Nanobody design against a Bacteroidota MutT/nudix family protein

The target was a MutT/nudix family protein from Bacteroidota: MSTYTSKIFVTVDILVINNETEEILLIKRLNEPFKDCWALPGGFVDENEDLEAAAHRELKEETNLEVEELYQIGAFGTPGRDPRGHMISIAYLGYSNDTENTKAMDDAKELKWFNINNLPKLAFDHREIIEMAITE

The starting nanobody, numbered sequentially along its chain: EVQLVESGGGLVQPGGSLRLSCTTSTSISSLLTMGWYRQAPGKQRELVASINYNGYKWYADSMKGRFTISRDNARNTVFLEMNNLTTEDTAVYYCNAILLTPSGKFLDYWGQGTQVTVSS

Predicted structure:
Amino acid sequence: MSTYTSKIFVTVDILVINNETEEILLIKRLNEPFKDCWALPGGFVDENEDLEAAAHRELKEETNLEVEELYQIGAFGTPGRDPRGHMISIAYLGYSNDTENTKAMDDAKELKWFNINNLPKLAFDHREIIEMAITE
Amino acid sequence: EVQLVESGGGLVQPGGSLRLSCTTSTSISSLLTMGWYRQAPGKQRELVASINYNGYKWYADSMKGRFTISRDNARNTVFLEMNNLTTEDTAVYYCNAILLTPSGKFLDYWGQGTQVTVSS
């Protein structure tokens, strides 16, 4: 049996909007690249894992937030968007008003809701992802 | 285990040039990505440039046009050529390598750093 090793990786990134406050949930990165920069919750898709399942899992792991539905909104695969290598991100959109539970998962990670009209400096191409989602 | 040794730092006048080198203990072609970070006194460490296994190069916006990353696979070495240096380029420069394990995990390795000082 032959074995294939990919050099192109897939991640998910999840945009969660609170429509009542007009805020987006962001995490503060712990590791390079972009350490201490704000970013969308997200991570790598595991082997044999469906994309939507990966989006729910990463959101829960990083923020403790569960949403009923995540909607795939696009793929972001421009070479160079990630300085670690060739990473394609599948972006998901969800909605939640549950701001109190977002502090529970990883005390080492900082989480914050930001007003959609006053976003901080963002890692990778995450500002482009957010801007595409809110203009559509 | 991947060990990284930087060299080529030193004192240079504004407008000058330096070439940093980073030699790895393993075959460079087995590494996913190599790059250079820098940390100035009182500042956070920042990514300067990277080069992945197939030669794609990434640069931070402030370094574009002045810095060039390259590699020599036969010598297991990655280079950073720095031109038109200013005092704001003064920092410790760190070599970084990312190894992709057979299980698909990313492992970061770091050198000890080499000092670059730009002063008249």

Every structure and binding effect described here was predicted by computation rather than measured.

1. Replacing the nanobody's Thr33 with Ser in CDR1 and Tyr53 with Ile in CDR2 sent computed binding down. Neither this mutant nor the starting sequence, which remained the working design, could be placed reliably on the target, so no contact explained the drop.

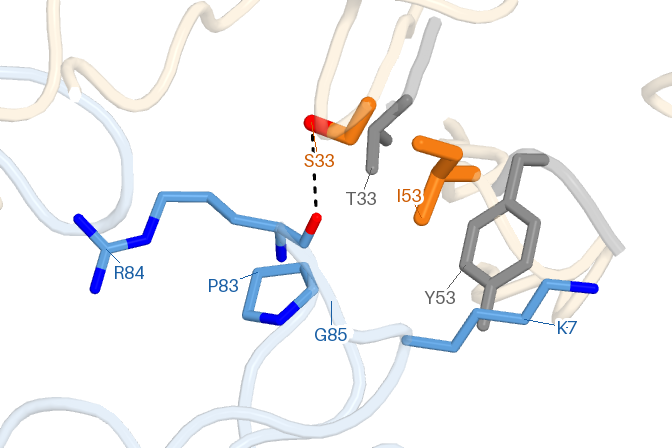
Thr33 to Ser and Tyr53 to Ile with target Lys7, Pro83, Arg84 and Gly85, showing old side chains in gray, new ones in orange and target residues in blue. Dashes in these pictures mark polar contacts in a single prediction; only those that persist from model to model count as bonds in the text.

2. Thr33 to Asp, Trp58 to Phe and Leu100 to Phe, one replacement in each CDR, ranked worse. The mutant gained a charge and changed two large hydrophobic side chains, but its placement stayed uncertain.

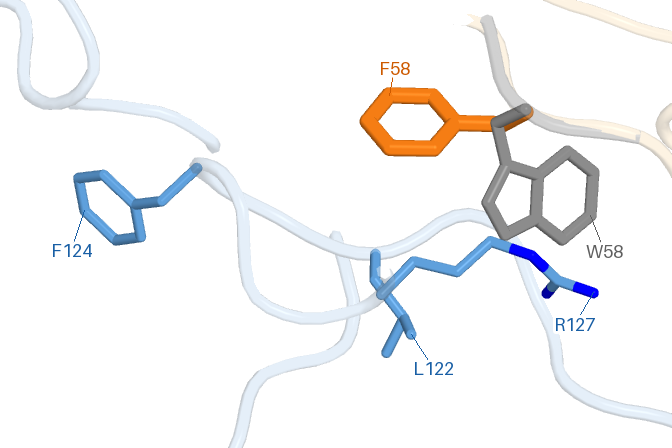
Trp58 to Phe with target Leu122, Phe124 and Arg127, the old binder superimposed on the new pose.

3. With Tyr56 to Gly in CDR2 and Ile98 to Arg in CDR3, computed binding fell. Losing a ring and adding a positive charge produced no trustworthy complex to interpret.

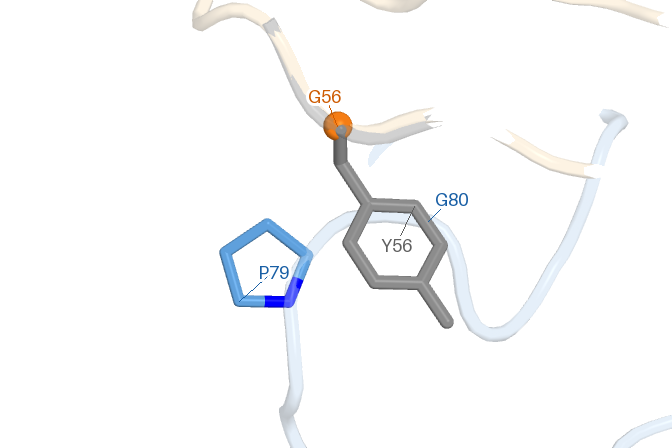
Tyr56 to Gly with target Pro79 and Gly80, the old binder superimposed on the new pose.

4. Tyr53 to Asp and Tyr56 to Ser left the ranking essentially unchanged. Both CDR2 rings gave way to small polar groups without defining a binding mode, and the starting sequence was kept.

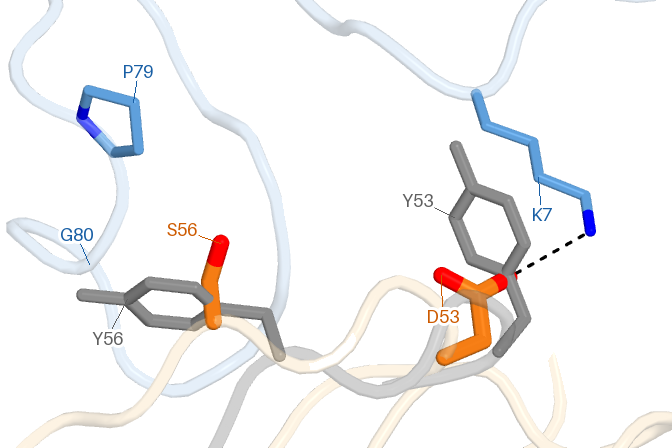
Tyr53 to Asp and Tyr56 to Ser with target Lys7, Pro79 and Gly80.

5. The mutant combining Tyr56 to Phe with Phe106 to His ranked worse. It lost a hydroxyl in CDR2 and gained a more polar ring in CDR3, but docked too uncertainly to show which mattered.

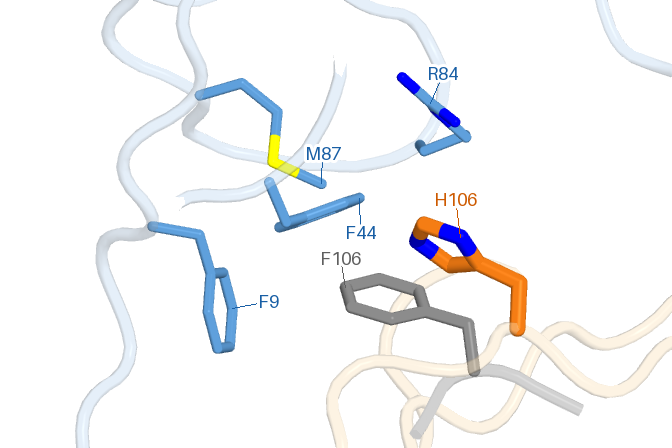
Phe106 to His with target Phe9, Phe44, Arg84 and Met87.

6. Leu32 to Asp in CDR1, Ser50 to Ala in CDR2 and Phe106 to Arg in CDR3 lowered computed binding. Two hydrophobic side chains became charged, again with no dependable interface to inspect.

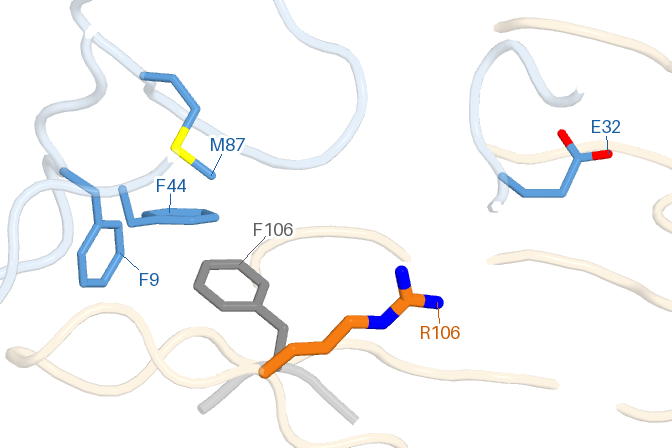
Phe106 to Arg with target Phe9, Glu32, Phe44 and Met87.

7. Tyr53 to Ile together with Ile98 to Val ranked worse. Both side chains became smaller, and the nanobody's position remained unresolved.

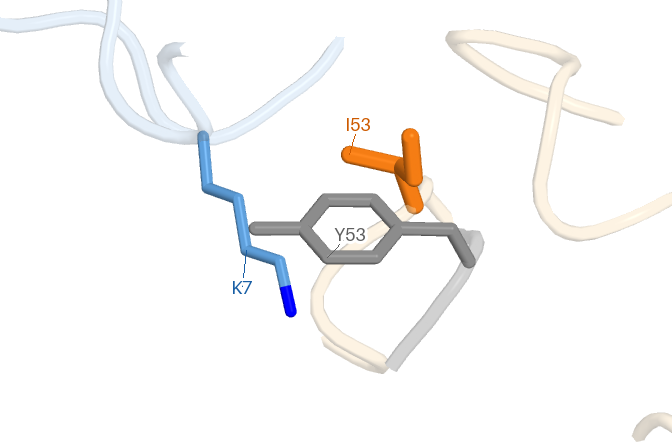
Tyr53 to Ile with target Lys7.

8. Thr33 to Ser, joined by Ser103 to Glu and Gly104 to Leu in CDR3, raised computed binding sharply, and this mutant became the working design. The nanobody now had a well-defined position. Ser33 lay against target Arg84 and Leu104 against target Phe44, while Glu103 made no consistent contact. Leucine offered the aromatic ring a greasy surface that glycine lacked, which may have anchored the loop. Ser33 had not rescued mutant 1, hinting that the CDR3 replacements mattered, though none was tested alone.

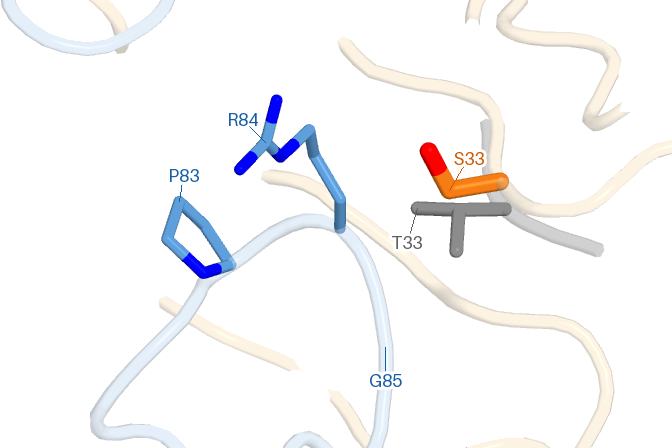
Thr33 to Ser with target Pro83, Arg84 and Gly85.

9. Ser33 to Tyr with Phe106 to Arg ranked far worse, and the defined pose was lost. Ser33 had sat against target Arg84, and Phe106 had bridged target Phe44, Arg84 and Met87. A tyrosine may have crowded the first site, while arginine would have brought a positive charge to a largely nonpolar patch beside another arginine. Either could have been enough.

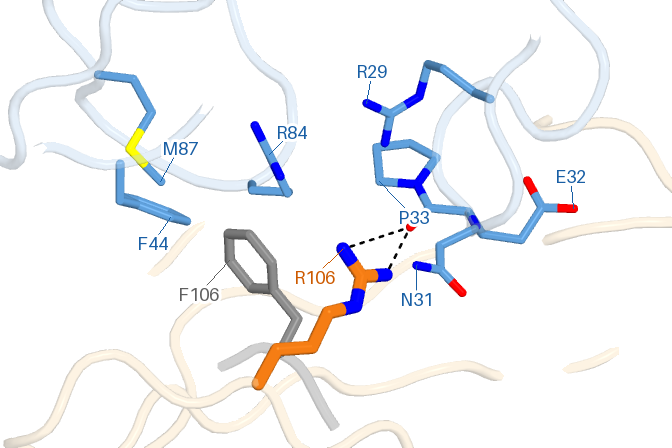
Phe106 to Arg with target Arg29, Asn31, Glu32, Pro33, Phe44, Arg84 and Met87.

10. Computed binding went up with Asn52 to Asp in CDR2 and Leu99 to Glu in CDR3, and both passed into the working design. Asp52 rested on target Gly85 just as the similarly shaped asparagine had, and position 99 had no persistent target contact before or after. The contacts therefore did not explain the gain. Added negative charge might have suited a site containing target Lys7 and Arg84, but neither replacement formed a salt bridge.

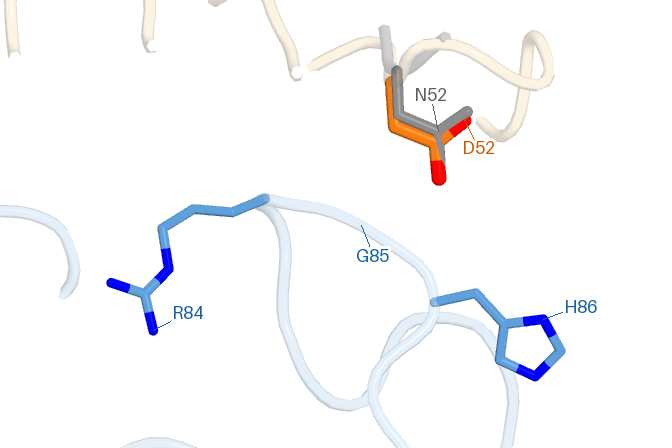
Asn52 to Asp with target Arg84, Gly85 and His86.

11. Ser33 to Gln, Tyr53 to Phe and Ile98 to Leu drove computed binding steeply down, leaving no credible pose. Ser33 and Ile98 had both touched target Arg84, and Tyr53 had lain against target Lys7. The replacements at 53 and 98 were chemically mild, so the longer side chain at 33 was the likeliest cause, although it was not isolated.

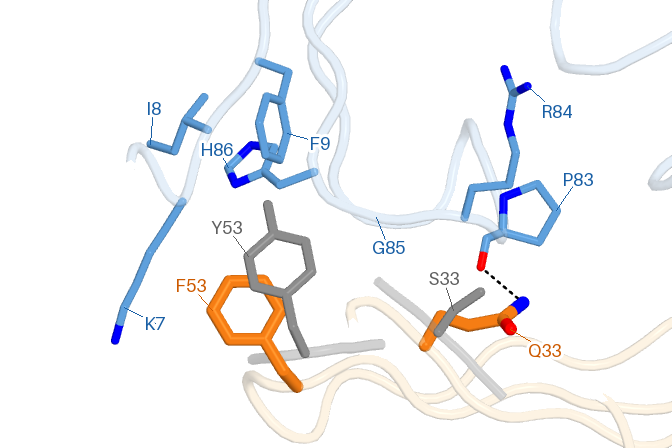
Ser33 to Gln and Tyr53 to Phe with target Lys7, Ile8, Phe9, Pro83, Arg84, Gly85 and His86.

12. Tyr53 to Asn plus Phe106 to Glu ranked far worse. The nanobody still docked, and Glu106 kept contact with target Phe44 and formed a salt bridge to target Arg84. However, the phenylalanine's contact with target Met87 disappeared, Asn53 no longer held target Lys7, and framework Gln44 lost its hydrogen bond to target Asp36. One ion pair apparently could not repay these losses, consistent with position 106 needing a hydrophobic ring more than a complementary charge.

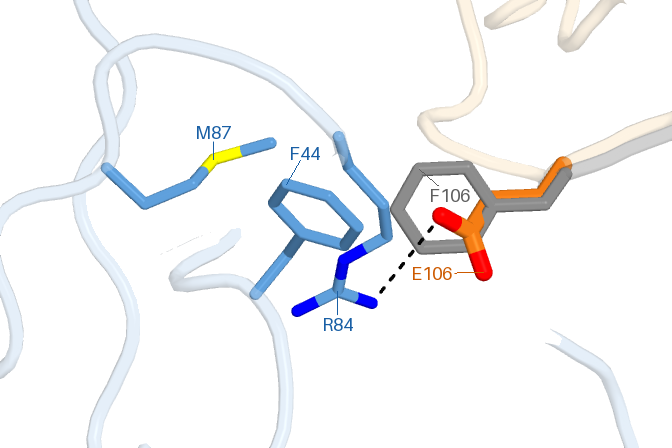
Phe106 to Glu with target Phe44, Arg84 and Met87.

13. Leu32 to Trp in CDR1, with Ile98 to Tyr and Asp108 to Lys in CDR3, caused a large fall in computed binding. The pose became unreliable. Leu32 had fitted against target Phe9 and Arg84, Ile98 had met the same arginine, and Asp108 had only grazed target Glu32. Tryptophan may have been too bulky for its site, or the charge reversal unfavorable, but the three effects could not be separated.

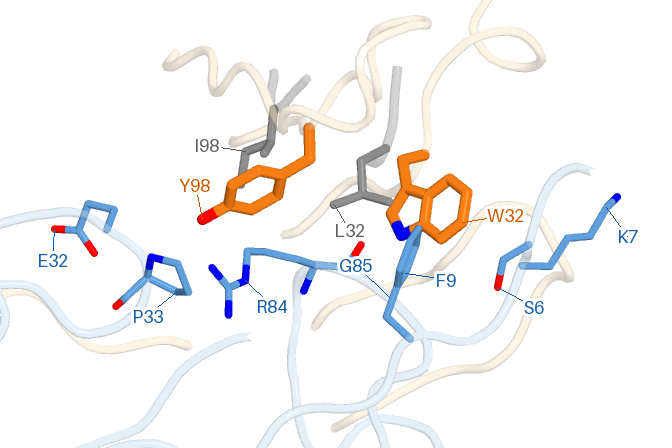
Leu32 to Trp and Ile98 to Tyr with target Ser6, Lys7, Phe9, Glu32, Pro33, Arg84 and Gly85.

14. The mutant carrying Ser33 to Glu and Asp108 to Arg ranked far worse. On charge alone, Glu33 might have paired with target Arg84 and Arg108 with target Glu32, yet no convincing complex formed. The result fitted a shortage of room at 33, though it also repeated the charge reversal at 108 from mutant 13.

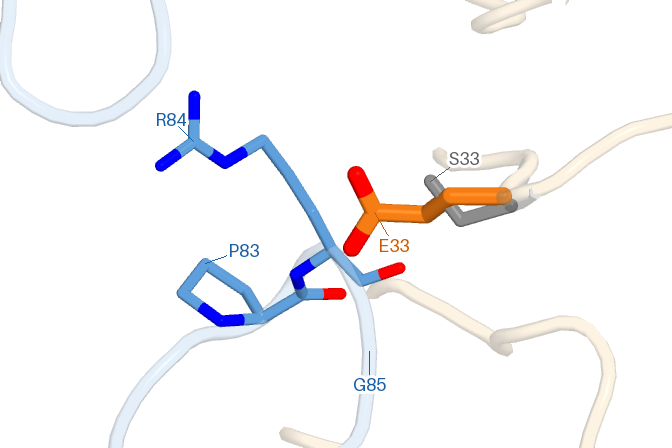
Ser33 to Glu with target Pro83, Arg84 and Gly85, the mutant superimposed on the earlier design's pose.

15. Tyr53 to Ile with Ile98 to Tyr ranked better and became the working design. Ile53 preserved the contact with target Lys7. Tyr98 stayed against target Arg84, where an aromatic face suits the flat guanidinium group, and added a hydrogen bond to the backbone of target Glu32. Ser33 also gained one, to the backbone of target Arg84. These new bonds plausibly explained the improvement, though the two replacements shared the credit. Both had appeared in poorer mutants, Ile53 in 1 and 7 and Tyr98 in 13, so their value probably depended on the surrounding sequence.

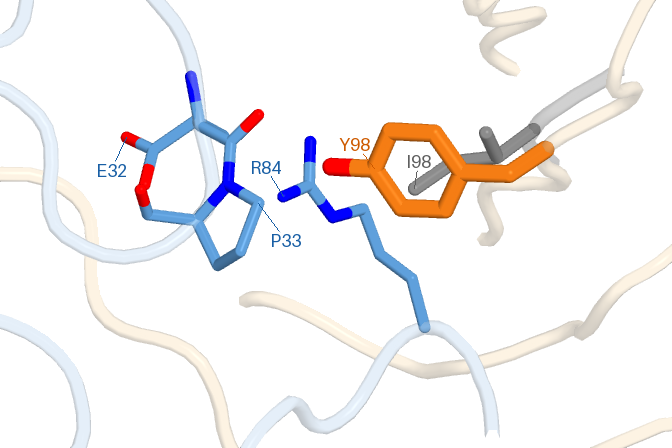
Ile98 to Tyr with target Glu32, Pro33 and Arg84.

Mutant 15 was the best overall and ranked far above the start, with a confidently modelled interface. It carried Ser33, Asp52, Ile53, Tyr98, Glu99, Glu103 and Leu104: EVQLVESGGGLVQPGGSLRLSCTTSTSISSLLSMGWYRQAPGKQRELVASIDINGYKWYADSMKGRFTISRDNARNTVFLEMNNLTTEDTAVYYCNAYELTPELKFLDYWGQGTQVTVSS

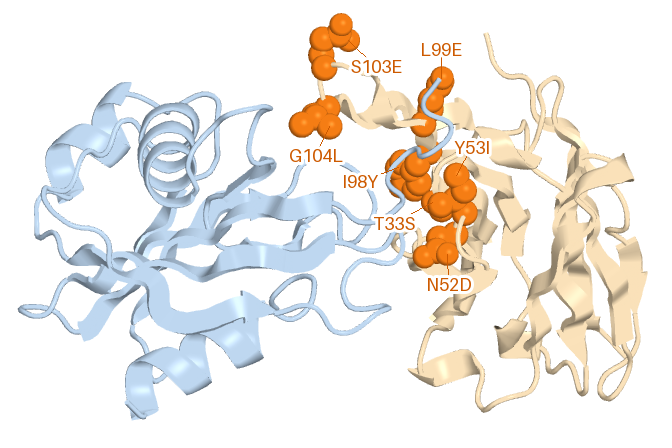
The final complex, with the target in pale blue, the binder in pale orange and side chains that differ from the start as orange spheres.

The predictions favored a binder that surrounded target Arg84 and covered the neighboring hydrophobic surface. Nanobody Leu32, Ser33, Tyr98 and Phe106 enclosed the arginine, while Leu32, Leu100, Leu104 and Phe106 between them covered target Phe9, Phe44 and Met87. This suggested a small polar residue at 33, a hydrogen-bonding aromatic at 98, a nonpolar ring at 106 and aliphatic side chains at 32, 100 and 104.

CDR2 read the target's backbone, with Ser50, Asn54, Tyr56 and Trp58 hydrogen-bonding to Pro83, Lys7, Pro79 and Gly80, respectively. Position 53 needed enough nonpolar surface to meet target Lys7. The framework contributed too, as Tyr37, Trp110 and a salt bridge from Arg45 engaged target Glu32, although Arg45 also lay near the like charge of target Lys35.

With the caveat that replacements always came in groups, the predictions argued against large side chains at 33, tryptophan at 32, polar or charged residues at 106 and positive charge at 108. Close fit and backbone hydrogen bonds appeared to serve this target better than trading packing for a salt bridge.